# A helical minibinder against a DUF6942 family protein

Target, a DUF6942 family protein from Aliamphritea: MNERLSSLGNPHAEIRLYLPTPPALENGWQGYDDTVRQNGNHWRKILIILSKIVAQTDDWRYHRDNRLLESEAIDFSNQLNSRAALHLVAGKASWERLGLVRADQSPADAGFTALDDSTVLWRRDNLILTPYPDYRQFPNRQIDCLRSALGNDLR

Starting binder, 75 residues: MEEEESSLSESELAKYKFLRFQLRRKIEQVERDPNKKKIKKVIKILTNYKKTSSPPSKKMIEKFLKYLKKLLKKL

Co-folded model of the target and the binder:
Amino acid sequence: MNERLSSLGNPHAEIRLYLPTPPALENGWQGYDDTVRQNGNHWRKILIILSKIVAQTDDWRYHRDNRLLESEAIDFSNQLNSRAALHLVAGKASWERLGLVRADQSPADAGFTALDDSTVLWRRDNLILTPYPDYRQFPNRQIDCLRSALGNDLR
Amino acid sequence: MEEEESSLSESELAKYKFLRFQLRRKIEQVERDPNKKKIKKVIKILTNYKKTSSPPSKKMIEKFLKYLKKLLKKL
């Protein structure tokens, strides 16, 4: 039985995305196409949304296909990596797992502030709470809001 | 007397690291496709951030502003 992965990507990444469950990877990380081949649409959506958030240009497909996880990481552990400059904590399960927001608590009560006018994205220090990365919960307007927060909003 | 340096918390250090990350990203976007309008926009944004920033963050912003102003003159 394969050992559960604790993280994927650059261990020194400044951007870390926290998710509850790792993908199946027969030979470790081999890129976007290989991951989708082994895991299907669930992981395709995660990797596309991540690429759209972190790409330094409007060409997120280039990032997805050629740069993914070189300067970011996906973390499945129970601990924030304090060396990261930015923590993206995606979905209520991960908010709870990392002790950031209780199940019966709002992000505001936990000291988070809504990012701009959004009630979907919340920030405290270098932590950003996001929805789980799927299309219904994470429309392009919210992705653009995150890109702006990362400083990726110049044209 | 307490200085802002002696009162820095983990929270303030986290905010500083995030700000540094954000500013580097803006600089990289300017460098990828430099033009006067874009540089002036970033200078305005950073000048506003500086007004409400702690002393360590102000110093960091001043260094980026100095660089951006130099770059603007070259265009």
């Amino acid at each position: 039985m394969n050992e559960r992965l604790s993280s994927l990507g650059n261990p020194h990444a400044e951007i870390r995305l926290y998710l509850p469950t790792p993908p199946a990877l027969e030979n470790g990380w081999q890129g976007y196409d290989d991951t989708v081949r082994q895991n299907g649409n669930h992981w395709r959506k995660i990797l596309i949304i991540l690429s759209k958030i972190v790409a330094q240009t409007d060409d997120w497909r280039y990032h997805r296909d050629n740069r993914l996880l070189e300067s970011e990481a996906i973390d499945f552990s129970n601990q924030l990596n304090s060396r990261a400059a930015l923590h993206l904590v995606a979905g209520k399960a991960s908010w709870e797992r990392l002790g950031l927001v209780r199940a019966d608590q709002s992000p505001a009560d936990a000291g988070f502030t809504a990012l701009d006018d959004s009630t979907v994205l919340w920030r405290r220090d270098n932590l950003i709470l996001t929805p789980y990365p799927d299309y219904r919960q994470f429309p392009n307007r919210q992705i653009d809001c995150l890109r702006s927060a990362l400083g990726n909003d110049l044209r | 007397m307490e200085e802002e340096e002696s009162s820095l918390s983990e929270s303030e250090l986290a905010k500083y690291k995030f700000l540094r990350f954000q500013l580097r990203r803006k600089i990289e976007q300017v460098e990828r496709d430099p033009n006067k309008k874009k540089i002036k926009k970033v200078i305005k944004i950073l000048t506003n951030y500086k007004k409400t920033s702690s002393p360590p963050s102000k110093k960091m912003i001043e260094k980026f502003l100095k660089y951006l102003k130099k770059l603007l003159k070259k265009l």

The binder met the target mainly through helix 2. At one end, its S11, A14 and K15 lay against the target's D125–N126 loop. In the middle, its F18 and F21 covered a largely hydrophobic patch including target I15, A85, L86 and L150. Further along, its R25, K26, Q29 and R32 faced the target's V54–T57 stretch and C-terminal tail, G151–R155, which helix 3 also reached.

All structures and binding changes here were computed, and none was confirmed by measurement. Each trial mutated the working design, meaning the best binder up to that point, and was compared with it.

## The middle of helix 2

In trial 1, F21M and K26L were flagged as a predicted affinity gain. M21 kept the phenylalanine's contacts with target E14, I15 and A85 and exchanged L150 for L86. L26 gave up the lysine's salt bridge to target D153, stayed against G151 and reached L154. A flexible side chain on the patch and a nonpolar one by the tail may both have helped, but their shares were not separated. Both entered the working design.

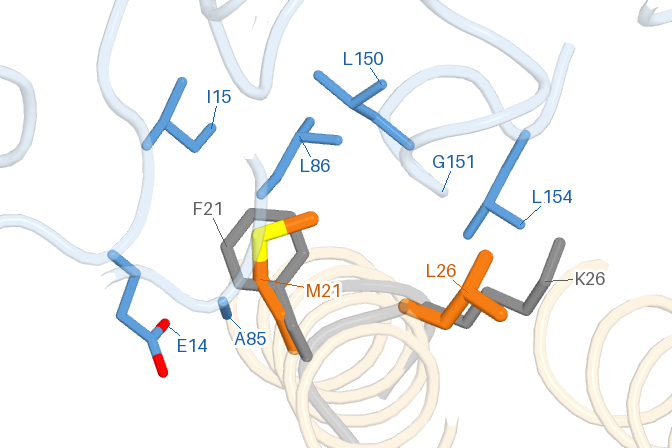
F21M and K26L near target E14, I15, A85, L86, G151 and L154, with old side chains gray, new ones orange and target residues blue. Here and below, any dashes link polar atoms that lie close in one sampled model; only those that persist from model to model count as bonds in the text.

Trial 2 combined F18K, R24I, R25F and I45V, and predicted binding deteriorated sharply. The variant could not be placed reliably on the target, so its contacts were unknown. F18 had rested against target L86, R123 and N126, R24 had formed a salt bridge with E14, and R25 had hydrogen-bonded to N152 and the V54 backbone. I45 had only grazed L154. Putting a charge on the hydrophobic patch while stripping the arginines' polar groups plausibly explained the loss.

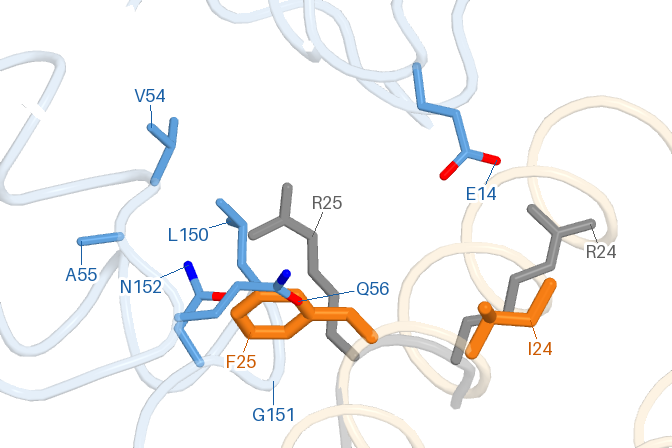
R25F and R24I near target E14, V54, Q56 and N152, with the variant laid onto the earlier design's pose.

M21D, R24F and Q29N, in trial 3, greatly weakened modelled binding. The binder shifted to a different pose, in which D21 and N29 had no lasting partners and F24 only brushed target A93 and E96. The E14 salt bridge and Q29's hydrogen bond to the G151 backbone were gone. Aspartate is costly to bury against nonpolar residues, which may have helped dislodge the helix.

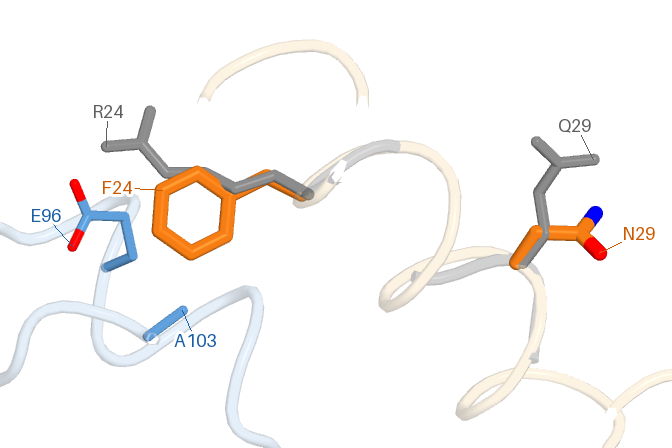
Q29N and R24F with target E96 and A103, the old binder laid onto the new pose.

With S11H, K17W, R24Y and R32L in trial 4, recognition of the target was expected to deteriorate badly. No dependable bound structure emerged. The original residues had supplied hydrogen bonds to target D125 (S11) and the S82 backbone (K17), the E14 salt bridge (R24) and a contact with T57 (R32). Bulky or nonpolar replacements probably suited these polar edges poorly, though none could be blamed individually.

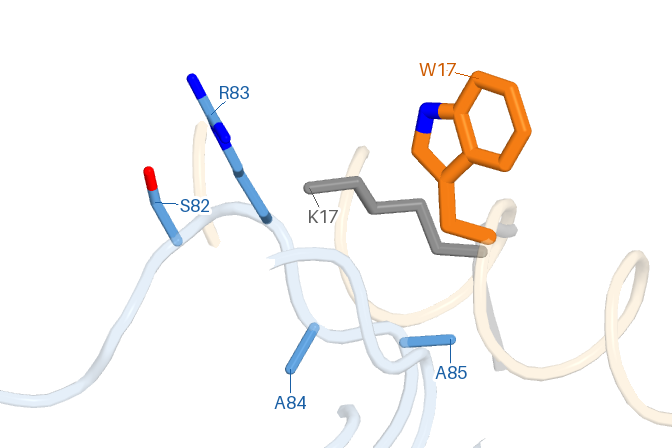
K17W beside target S82, R83, A84 and A85, with the variant laid onto the earlier design's pose.

Introduced in trial 5, F18P and R25K produced a large predicted loss in binding. Again the binder's position was uncertain. Proline removed the ring that had covered target L86 and tends to disrupt a helix. Lysine kept the charge at 25 but lacks the branched guanidinium group with which arginine can bridge partners such as V54 and N152. Either change could have been enough.

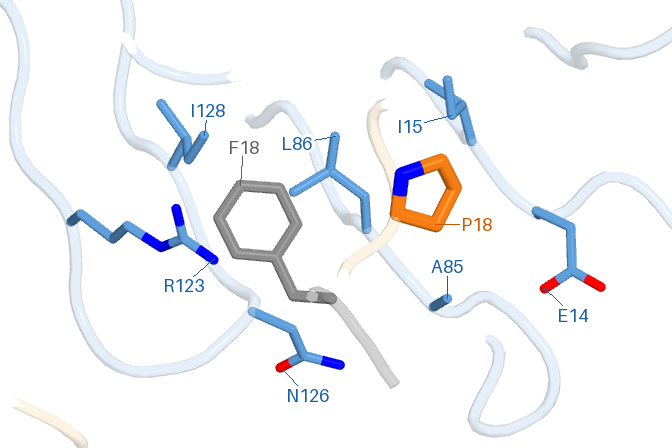
F18P with target A85, L86, R123, N126 and I128.

## Around the D125–N126 and Q56 loops

Carrying S7K and A14G, the binder of trial 6 was predicted to bind about as well as the working design. Position 7, in helix 1, had no regular target partner before or after. G14 only skimmed target A85 and N126, where alanine had sat against N126, suggesting that the methyl group added little. Neither mutation was kept.

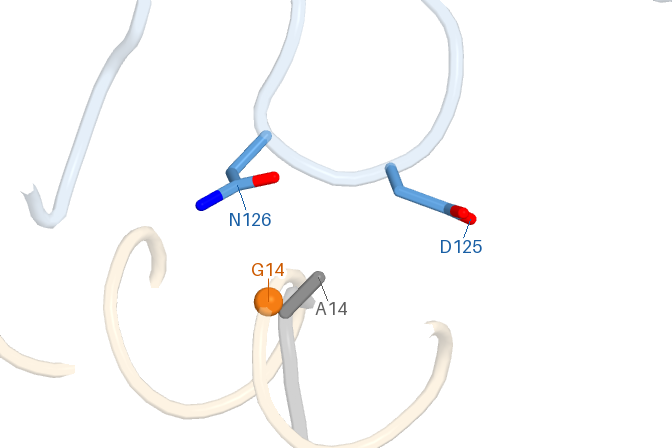
A14G beside target D125 and N126.

Trial 7's A14T and R25N were flagged as a large predicted affinity loss. T14 still touched target N126, but the binder lost its S11 and K15 contacts with D125 and its K17 hydrogen bond to S82. The shorter N25 hydrogen-bonded to Q56 and the L150 backbone instead of V54 and N152. The new bonds apparently did not compensate, and the branched threonine may also have nudged its end of the helix away.

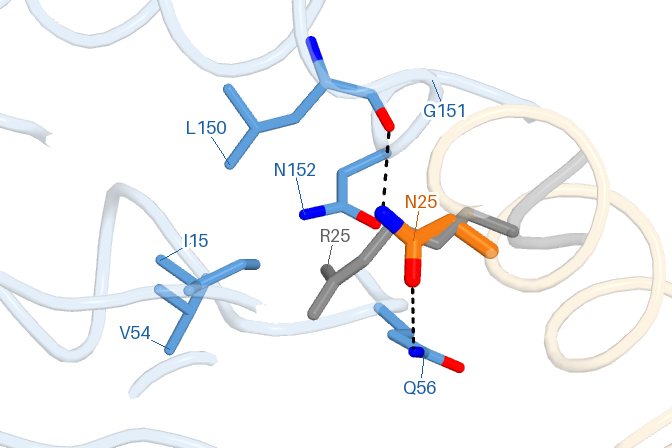
R25N among target V54, Q56, L150, G151 and N152.

For F18Y, R25Y and Q29N in trial 8, computed binding fell steeply, and the complex was too uncertain to interpret. The mutations added a hydroxyl to the ring facing target L86, replaced the arginine that linked V54 and N152, and shortened the amide that had reached the G151 backbone. Disturbing the patch and the tail together was a likely cause.

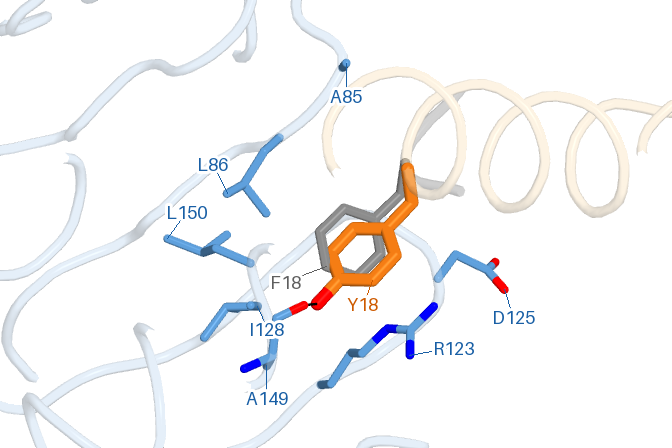
F18Y with target A85, L86, R123, I128, A149 and L150.

In trial 9, S9T, K15Q, M21L and E28R strengthened predicted binding. Q15 added a hydrogen bond to target D125, which lysine had simply lain against. R28 hydrogen-bonded to Q56, which the shorter glutamate had scarcely reached. L21 retained E14, I15 and A85 but left L86, while the binder's F18 gained L150. Position 9 remained off the interface. The new hydrogen bonds and a refitted patch were both plausible contributors, and all four mutations were carried forward.

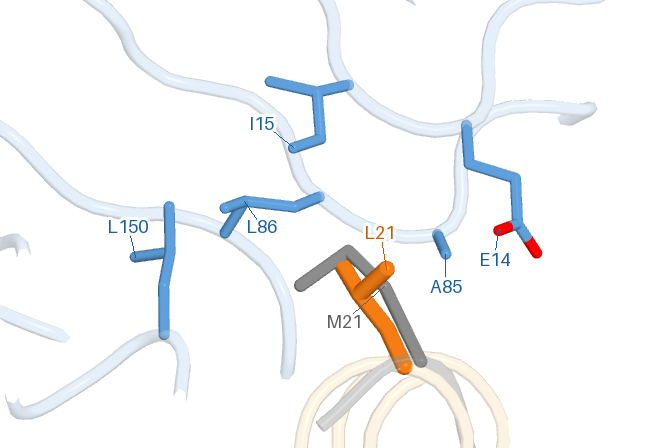
M21L with target E14, I15, A85, L86 and L150.

## The target's C-terminal tail

With I27V, Q29M and E62N in trial 10, recognition of the target was expected to improve. Q29 had hydrogen-bonded to the target's G151 backbone and touched N152, whereas M29 lay along D153 and L154. The binder's R32 also regained contact with T57. Positions 27 and 62 made no lasting target contact in either form, so methionine's nonpolar fit to the tail was the likeliest explanation, although it was not tested alone. All three joined the working design.

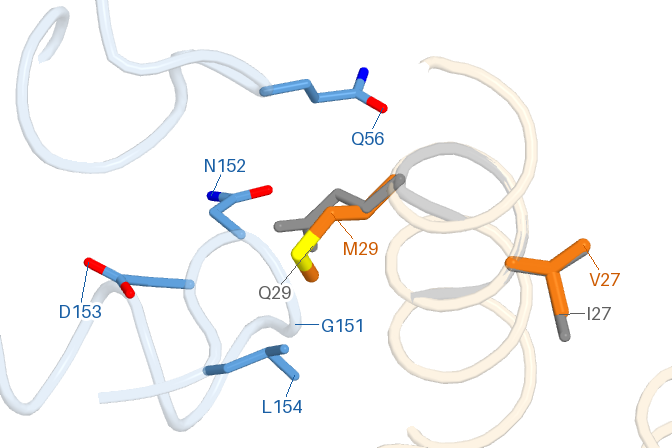
Q29M and I27V with target Q56, G151, N152, D153 and L154.

Introduced in trial 11, R25L, L26Y, R32K and K41Q produced a heavy loss in modelled binding. L25 could not make arginine's hydrogen bonds to target V54 and N152 and only brushed its surroundings. K32 lost the bond to the Q56 backbone, Q41 loosened from L154, and the binder's Q22 came off L150. Y26 touched L154 as well as G151, apparently too little to offset the missing polar links.

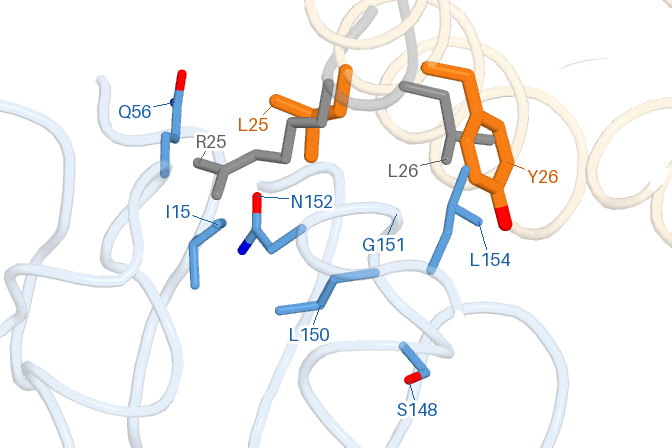
R25L and L26Y near target Q56, L150, G151, N152 and L154.

Carrying A14G and L46A, the trial 12 binder was predicted to be much like the working design in affinity. Glycine again loosened the contact with the target's D125–N126 loop, and position 46 stayed away from the target. Elsewhere, the binder's Q15 lost D125 and F18 lost I128, while R25 gained a salt bridge to E14 and L26 reached L154. These shifts may have cancelled out, and the mutations were not retained.

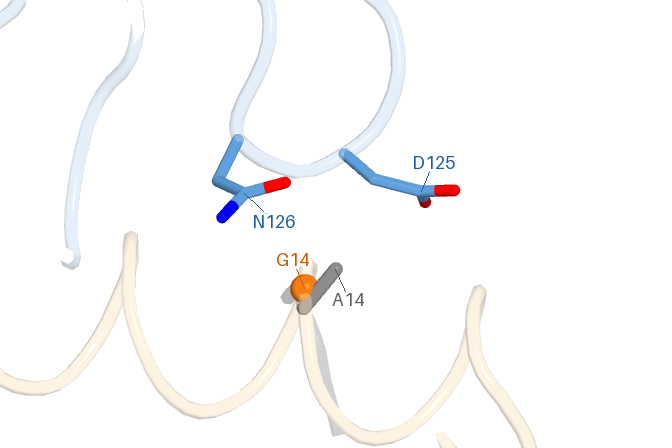
A14G next to target D125 and N126.

## The hydrophobic patch and its flanks

Trial 13 paired F18L with R32E and was flagged as a major predicted affinity loss. Leucine kept target L86 and N126 but no longer reached R123, I128 or L150, suggesting that hydrophobicity without the ring's breadth was insufficient. E32, with its charge reversed, lost both the Q56 backbone bond and the T57 contact, so the blame could have been shared.

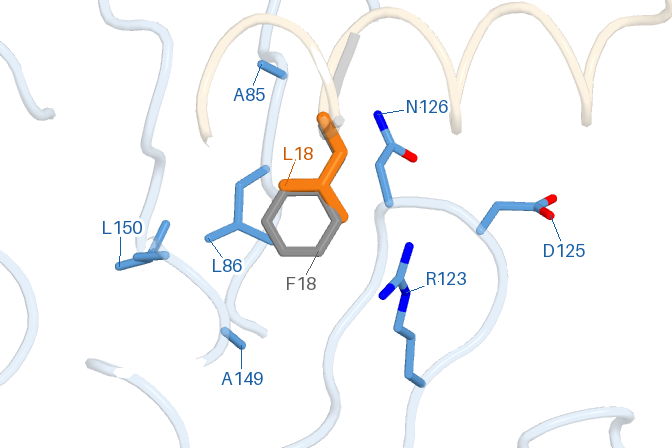
F18L with target L86, R123, N126 and L150.

For F18Y and L21Y in trial 14, computed binding deteriorated, though less drastically. Y18 hydrogen-bonded to the target's A149 backbone but lost I128 and L150. Y21 spread beyond I15 and A85 to E14, L86 and L150. Meanwhile, the binder's R25 lost its bonds to V54 and N152, and Q15 its bond to D125. The larger rings may have displaced the helix enough to break these links.

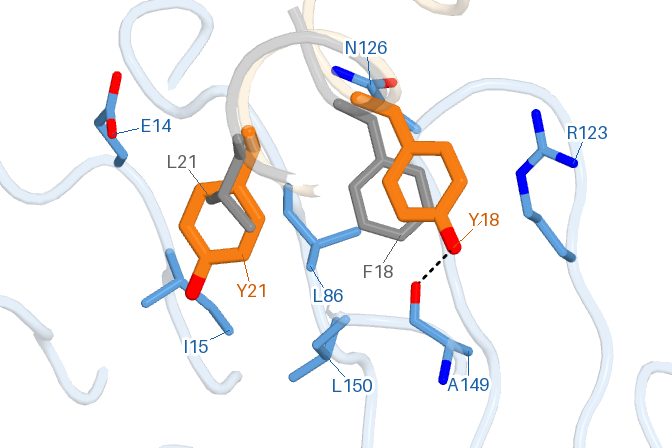
F18Y and L21Y with target E14, I15, L86, R123, A149 and L150.

A14T, M29F and K41E, in trial 15, greatly weakened predicted binding. T14 kept target N126 but lost D125, as did the binder's S11 and Q15. This echoed trial 7 and suggested that threonine fitted that loop poorly. F29 kept L154 but lost D153. E41 still touched L154, but placed a negative charge near the acidic D153. Added L154 contacts from the binder's L26 and I45 did not appear to compensate.

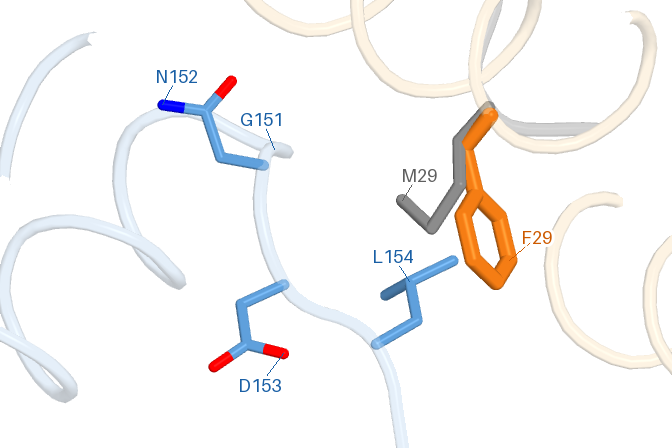
M29F beside target G151, N152, D153 and L154.

With A14G, R25F, M29T and I45V in trial 16, recognition of the target was expected to deteriorate severely. F25 lay against target I15, Q56 and L150 without arginine's hydrogen bonds. The short T29 left D153 and L154 and only grazed Q56. V45 settled against L154 as the binder's K41 left it, and G14 again made only light contact. Since A14G had been tolerated twice, positions 25 and 29 were the stronger suspects.

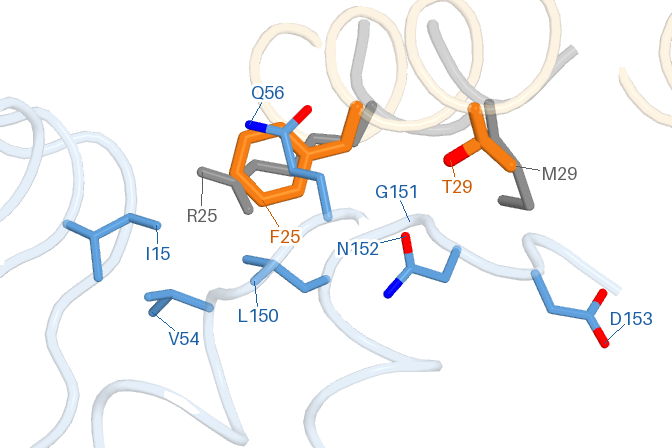
R25F and M29T near target I15, Q56, L150, G151 and D153.

## The final design

The best design overall came from trial 10 and carried S9T, K15Q, F21L, K26L, I27V, E28R, Q29M and E62N. It was predicted to bind far better than the starting binder, with a confidently modelled interface.

Final binder: MEEEESSLTESELAQYKFLRLQLRRLVRMVERDPNKKKIKKVIKILTNYKKTSSPPSKKMINKFLKYLKKLLKKL

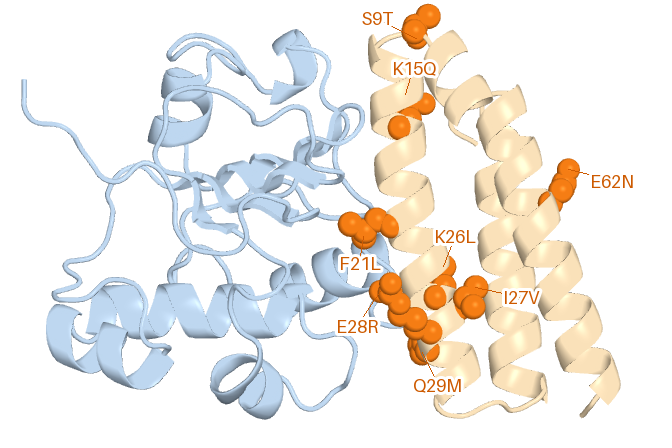
The final complex, with the target pale blue, the binder pale orange and side chains that differ from the start as orange spheres.

## What the target wants from a binder

The predictions favored a helix with a hydrophobic centre and polar links on both sides, although mutations always came in groups, so single assignments are inferences. At the centre, they favored phenylalanine at binder position 18, spanning target L86, R123, N126, I128 and L150, and leucine or methionine at 21, against I15 and A85. Arginine was preferred at 25, bridging V54 and N152, at 24, pairing with E14, and at 32, reaching Q56 and T57. Every variant that replaced F18 or one of these arginines had weaker predicted binding.

Along the target's tail, the favored designs had flexible nonpolar side chains, L26 and M29, with K41 and V42 against L154. They also offered hydrogen bonds to D125 from S11 and Q15, and to Q56 from R28, and kept position 14 as small as alanine or glycine. The predictions argued against charges on the hydrophobic patch, proline at 18, tyrosines at 18 and 21 together, threonine at 14, short polar residues at 29, and trading the arginines' polar links for extra nonpolar contact.